# Minibinder design against a Methylococcaceae HIT protein

The target is a histidine triad (HIT) protein from Methylococcaceae, a member of a family known for binding and cleaving nucleotide derivatives.

Target sequence: MTTTFQLHPRLKEDCIAIGRFDLCQLLMMNDSQYPWFILVPERADIKEIYQLSKSERHTLTEESSYLAENLATLYEADKMNIAAIGNLVPQLHIHHIVRYQSDKAWPAPVWGRFAAVPYTQQQIIDNIALVQRAVKNIMCTCF

Starting design, a 65-residue minibinder: RKIIWAVIFKADEPNPENPGERLLAVLLFVKEEGSDDFPEPELPPVLAPTEEEAKAIVRAARAAQ

The site on the target comprised a helical face from Gln121 to Arg133, a strand from Ile16 to Gly19 with Lys12 and Glu13 nearby, and the C-terminal tail from Ile138 to Phe143. All structures and binding outcomes described here were computed, and none was measured. Each step altered the running best, initially the starting design, and was compared with it.

## Binder strands and loops facing the target helix

Step 1 changed the binder's Ala11 to Met, at a loop position that only grazed the target's Gln121. The modelled interaction got much weaker, and the swap was dropped. The variant had no reliable placement on the target. A long side chain may not fit where alanine did, though there were no contacts to confirm this.

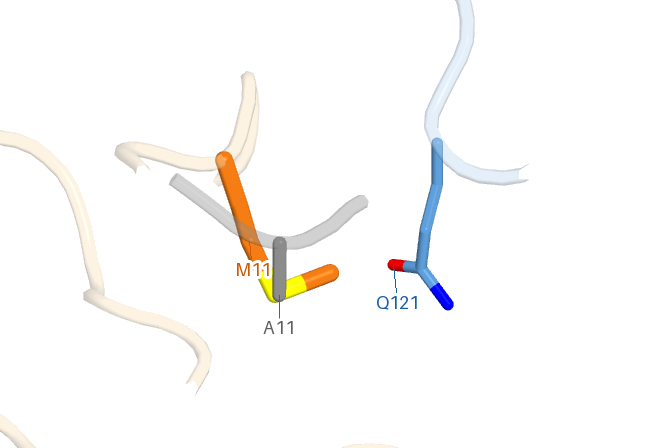
Ala11 to Met beside the target's Gln121, with the old side chain in gray, the new one in orange and target residues in blue. Throughout, dashed lines are the polar contacts of just the one model drawn; the text counts only contacts that most of the models share.

Step 2 swapped Leu27 to Trp in the binder's second strand, where the leucine rested against the target's Ile125. This was predicted to diminish binding sharply and was not kept. With no trustworthy complex to inspect, the likeliest explanation was that the bulky indole crowded the space between sheet and helix.

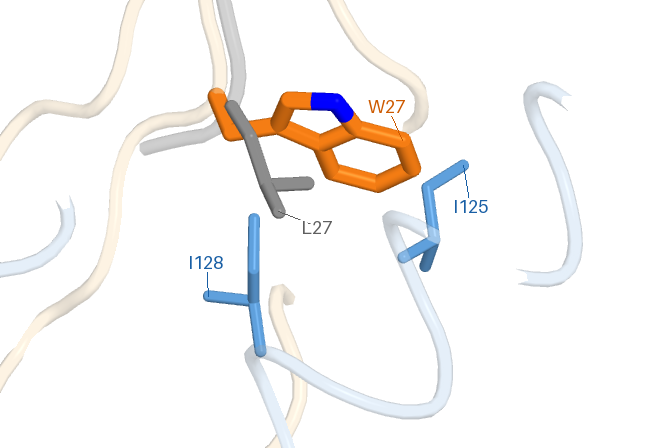
Leu27 to Trp, laid onto the earlier design's pose, with the target's Ile125 and Ile128.

The target's Ile125 also touched the binder's loop residue Leu43, and step 3 changed Leu43 to Met. Predicted binding stayed about level, so the running best stood. Methionine kept the Ile125 contact, apparently an adequate hydrophobic substitute. Elsewhere, the binder's Trp5 stopped packing on Gln132 and its Lys31 left Met139, at no evident cost.

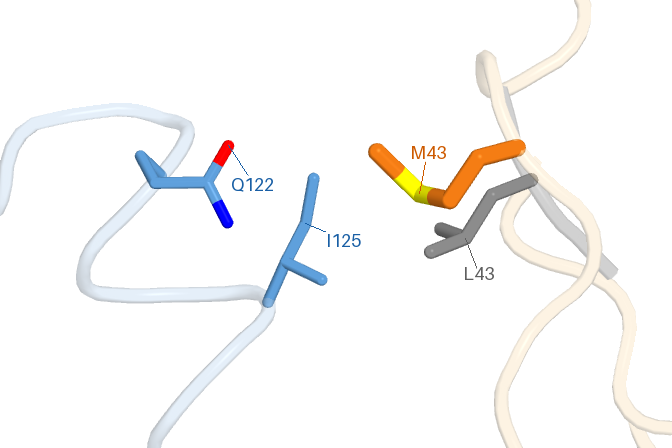
Leu43 to Met with the target's Gln122 and Ile125.

Step 4 combined Phe9 to Leu with Leu43 to Lys. In the binder's first strand, Phe9 lay against the target's Ile16, Gln121 and Ile124, while Leu43 covered Ile125. The pair made a far poorer predicted binder and was set aside. Its position on the target was uncertain. Losing the aromatic ring, adding a positive charge, or both could have been responsible.

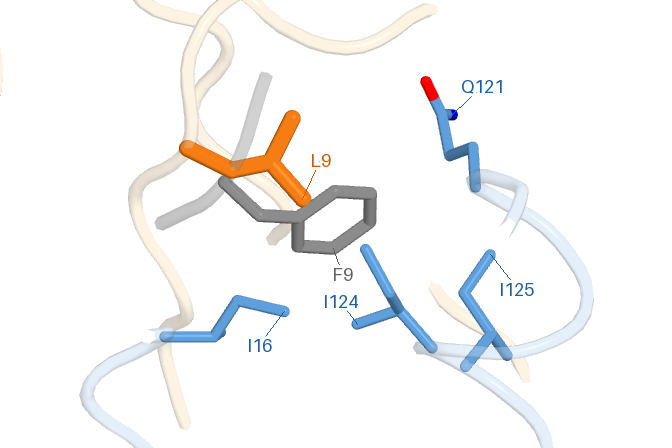
Phe9 to Leu with the target's Ile16, Gln121, Ile124 and Ile125.

In step 5 the swap was Val7 to Leu, at a first-strand position touching the target's Ile18 and Ile128. It was expected to reduce affinity greatly, so valine stayed. No dependable binding arrangement emerged. Valine is compact and favors strands, and the longer leucine may have fitted poorly between the target's isoleucines.

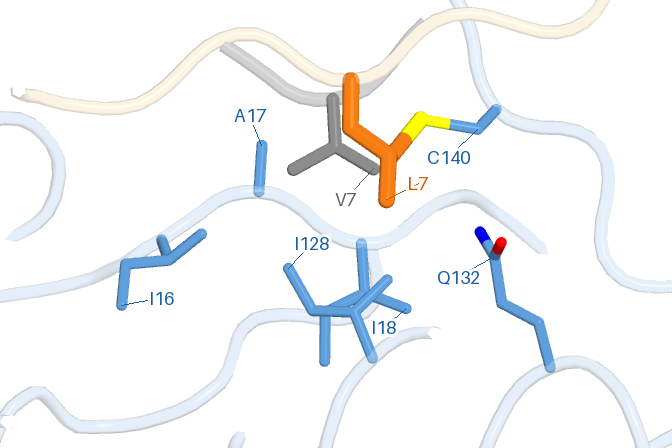
Val7 to Leu with the target's Ile16, Ala17, Ile18, Ile128, Gln132 and Cys140.

Step 6 returned to the binder's contact with Ile125 and changed Leu43 to Val. The modelled interaction was essentially unchanged, and the swap was not adopted. Valine still reached Ile125, although the binder's Lys31 again lost Met139. Together with the methionine result, this suggested that position 43 did not demand an exact shape.

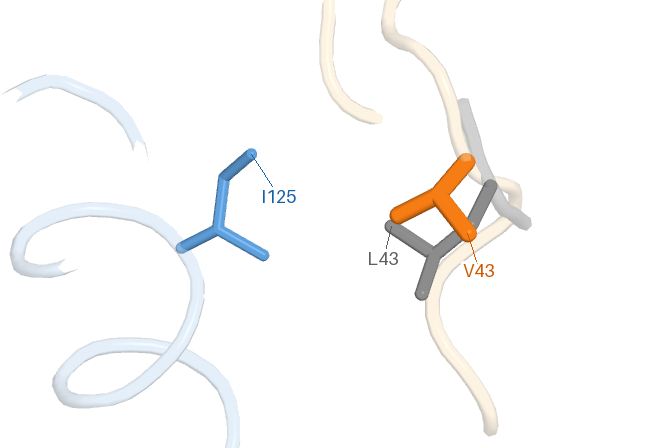
Leu43 to Val with the target's Ile125.

Step 7 paired Ala11 to Leu with Leu43 to Phe, enlarging the binder residues that skimmed Gln121 and leaned on Ile125, respectively. Predicted binding fell steeply, and neither swap was retained. The complex could not be modelled with confidence. The earlier methionine result made bulk at position 11 a suspect, but the phenylalanine was never tested alone.

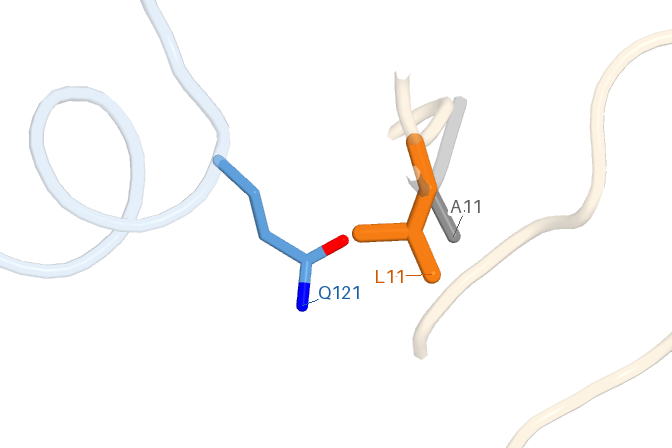
Ala11 to Leu, laid onto the earlier design's pose, with the target's Gln121.

Step 8 changed only Phe9 to Asn, replacing the binder's ring against Ile16, Gln121 and Ile124. The result was a much poorer predicted binder, which was discarded. It too lacked a credible docked position. A small polar amide probably could not cover the largely hydrophobic patch where the target's strand met its helix.

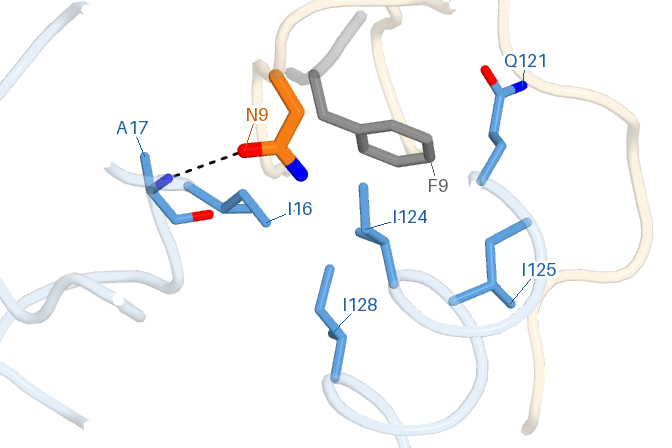
Phe9 to Asn with the target's Ile16, Ala17, Gln121, Ile124, Ile125 and Ile128.

Step 9 made two binder swaps, Leu27 to Gln and Val46 to Ile. Leu27 had contacted Ile125, whereas Val46, in the third strand, had no lasting partner on the target. Expected affinity hardly moved, leaving the starting design as the running best. Gln27 still lay against Ile125, and Ile46 remained out of steady contact. The binder's Trp5 gained Ile138, Phe29 traded Gln132 for Ile125, and Asp36 met Lys136, while Val7 lost Ile18 and Lys31 lost Met139. Since glutamine was tolerated here and tryptophan had not been, size seemed to matter more than polarity at position 27.

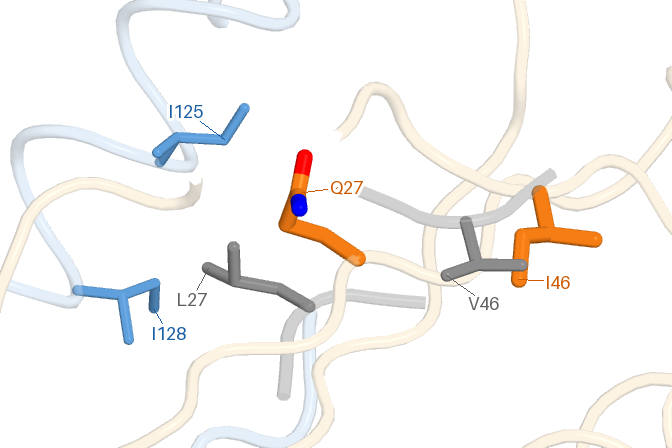
Leu27 to Gln and Val46 to Ile, with the target's Ile125 and Ile128.

## The target's C-terminal tail

Step 10 swapped Arg62 to Phe in the binder's helix, where the arginine hydrogen-bonded to the target's Thr141. The modelled interaction got stronger, and this variant became the running best. Phe62 itself made no consistent target contact. However, the binder's Trp5 now hydrogen-bonded to the backbone of Ile18 and packed against Ile18 and Ile138, while Val7 lost Ile18 and Lys31 lost Met139. The benefit may have come indirectly, through a reseating of the first strand, since the new residue's own contacts did not explain it.

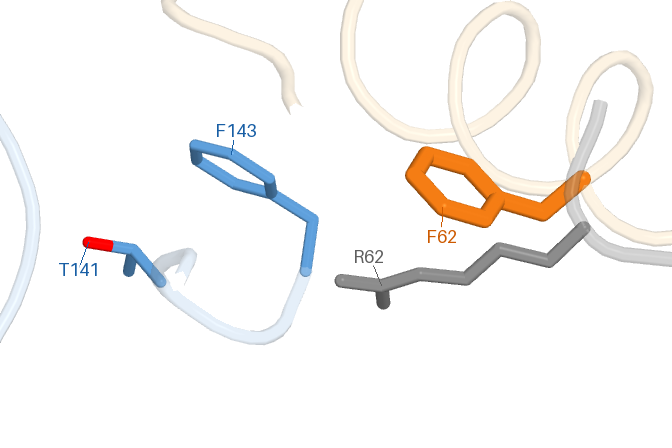
Arg62 to Phe with the target's Thr141 and Phe143.

Step 11 changed Trp5 to Gln. Besides its bond to the Ile18 backbone, this binder tryptophan touched the target's Ile18, Gly19, Gln132, Ile138, Met139 and Cys140. The swap was predicted to boost binding and was carried forward along with Phe62. Gln5 hydrogen-bonded to the backbones of both Ile18 and Met139 and rested against Gln132 and Cys140. The binder's Val7 regained Ile18, and its Pro41 reached Ala129. An amide can both donate and accept hydrogen bonds, so bridging the target's strand and tail plausibly outweighed the indole's broader packing.

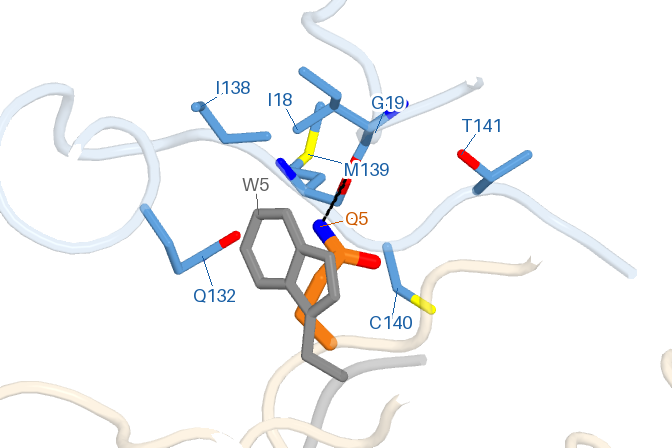
Trp5 to Gln with the target's Ile18, Gly19, Gln132, Ile138, Met139, Cys140 and Thr141.

## Along the binder's first strand

In step 12 the binder's Phe9, by then touching Ile16, Gln121, Ile124 and Ile125, was changed to Trp. This was expected to reduce affinity, and phenylalanine remained. Trp9 kept the isoleucine contacts and hydrogen-bonded to Gln121. The binder's Asp12 lost the bond from its own backbone to Gln121 and formed a different one to that residue. The larger ring may have nudged the adjoining loop, and the asparagine and tryptophan results together suggested a patch well matched to phenylalanine.

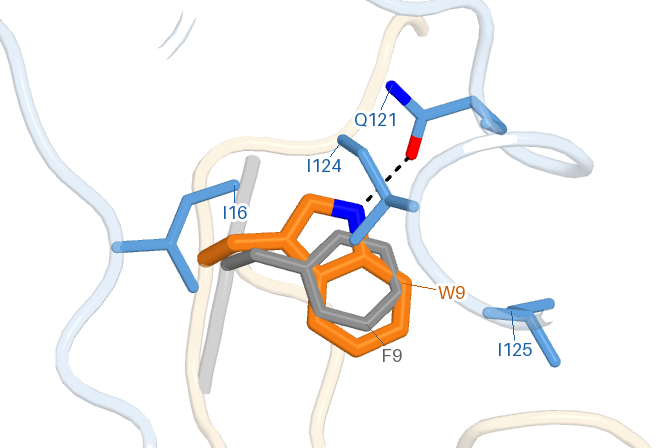
Phe9 to Trp with the target's Ile16, Gln121, Ile124 and Ile125.

Step 13 swapped Ala6 to Ile, at a binder position that only brushed the target's Cys140 and Phe143. The variant was neither a better nor a poorer predicted binder, and it was left behind. Ile6 made fuller contact with both residues, but the binder's Lys55 and Val58 lost Phe143, and Pro41 lost Ala129. The added packing appeared simply to replace what was already there.

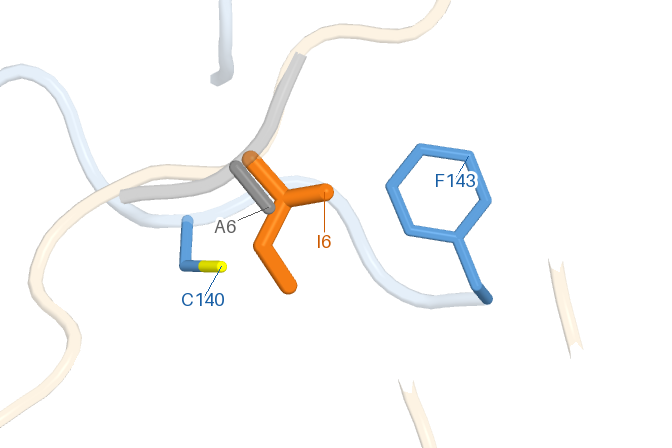
Ala6 to Ile with the target's Cys140 and Phe143.

Step 14 changed Lys10 to Asp, at a binder residue that formed a salt bridge with the target's Glu13. The modelled interaction got weaker, so the lysine was kept. Asp10 had only a glancing contact with Ile124. The binder's Asp12 gained a bond to the Gln121 backbone, and Pro41 lost Ile125. The likely cost was the broken salt bridge, perhaps compounded by placing a negative charge near a glutamate.

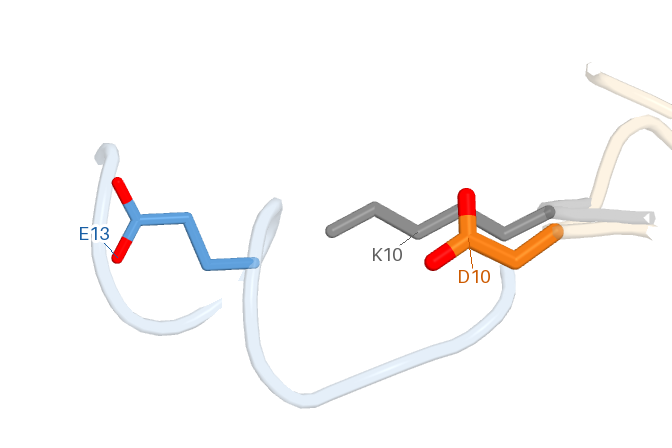
Lys10 to Asp with the target's Glu13.

Step 15 combined Ile8 to Pro in the binder's strand with Arg59 to Gln in its helix. Both original residues lay against the target's Phe143. Together the swaps were predicted to diminish binding severely, and both were dropped. Pro8 still touched Phe143, as did the binder's Ala54 now, but Gln59 had no stable target contact. Gln5 lost its bond to the Met139 backbone and hydrogen-bonded to Gln132 instead of packing on it. Proline lacks a backbone NH and may have distorted the strand, although its effect could not be separated from the loss of the arginine.

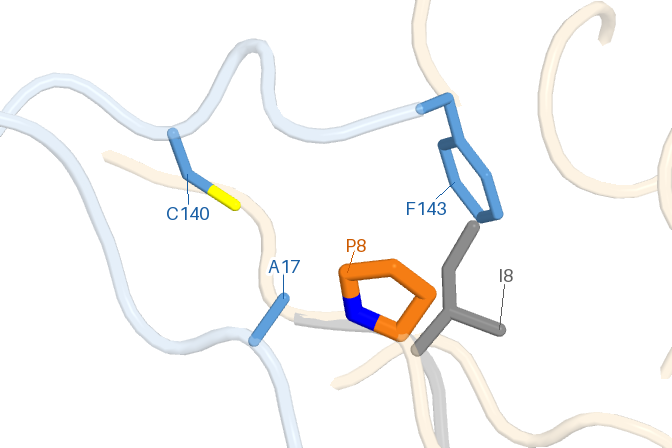
Ile8 to Pro with the target's Ala17, Cys140 and Phe143.

## Binder loops at either end of the target helix

Step 16 changed Phe38 to Ala and Leu43 to Glu. These binder loop residues had rested on the target's Arg133 and Ile125, respectively. The combination was expected to enhance affinity and became the running best. Ala38 still touched Arg133, while Glu43 kept the Ile125 contact and added a hydrogen bond to Gln122. The binder's Asp12 also gained a bond to the Gln121 backbone. Glutamate plausibly suited this edge, offering methylene groups to the isoleucine and a carboxylate to the glutamine, but neither swap was tested alone.

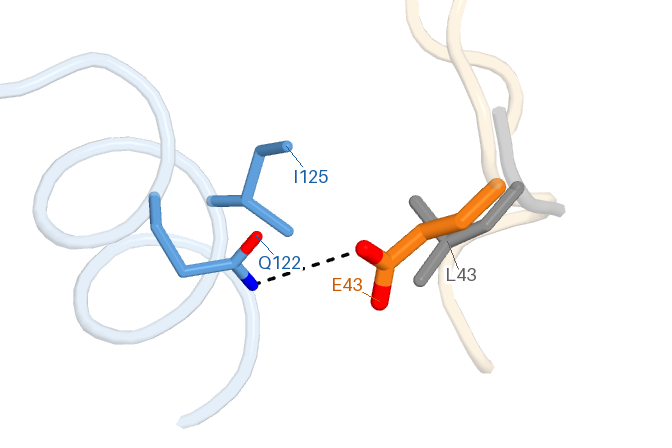
Leu43 to Glu with the target's Gln122 and Ile125.

Step 17 paired Asp12 to Tyr with Val58 to Trp. The binder's Asp12 had packed against Gln121 and hydrogen-bonded to it, with both residues' backbones taking part, and Val58 in the helix had touched Phe143. The modelled interaction got far weaker, and the running best was unchanged. Tyr12 instead bonded to the backbone of the target's Tyr119 and lay on Thr120, while Trp58 still touched Phe143. The binder's Gln5 and Arg59 lost their bonds to the backbones of Met139 and Phe143, Pro39 left Gln132, and Glu43 came close to the like-charged Asp126. Either large ring, or both, may have shifted the binder.

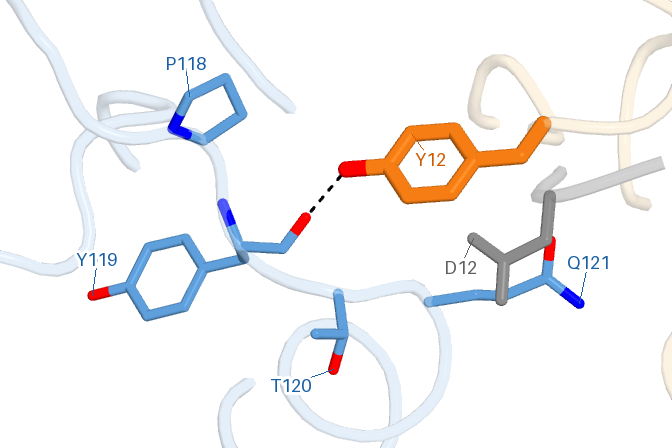
Asp12 to Tyr with the target's Pro118, Tyr119, Thr120 and Gln121.

## The whole interface

The best design overall came from step 16 and carried Trp5 to Gln, Phe38 to Ala, Leu43 to Glu and Arg62 to Phe. It was a far better predicted binder than the starting design, with a confidently modelled interface. In that model, the binder's Gln5 also bonded to the Thr141 backbone, Phe62 rested on Cys140, and Glu40 formed a salt bridge with Arg133.

Final design: RKIIQAVIFKADEPNPENPGERLLAVLLFVKEEGSDDAPEPEEPPVLAPTEEEAKAIVRAAFAAQ

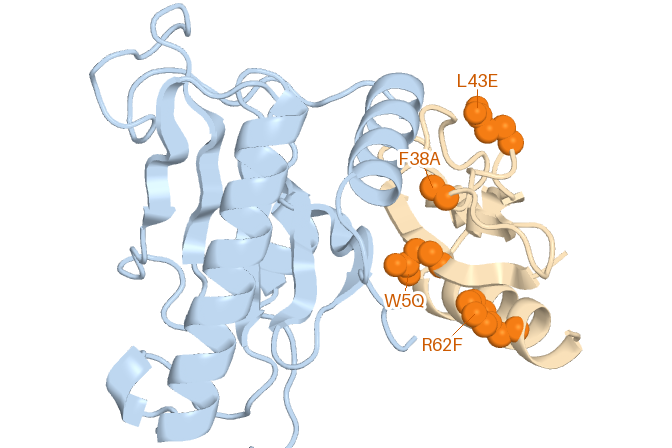
The final complex, with the target in pale blue, the binder in pale orange and the side chains that differ from the start as orange spheres.

The predictions favored a closely fitted hydrophobic center, with the binder's Val7 against Ile18 and Ile128, Phe9 against Ile16, Ile124 and Ile125, and a medium-sized residue at position 27. Phe29 extended this surface along the target helix, while Ile8, Lys55, Val58 and Arg59 met Phe143 in the tail. Phenylalanine was preferred to arginine at position 62.

Around that center, the models favored polar side chains with specific partners: glutamine at binder position 5 to link the target's strand and tail, and lysine at 10 opposite Glu13. The best design also held Asp12 at Gln121 and Glu51 at Lys12. Position 43 accepted several side chains, with the best result coming from glutamate beside Gln122, in combination with Ala38.

The predictions argued against leucine at binder position 7, asparagine or tryptophan at 9, an acid at 10, a long side chain at 11 and tryptophan at 27. Proline at 8 and large aromatics at 12 and 58 also warranted caution, although each was seen only alongside another swap.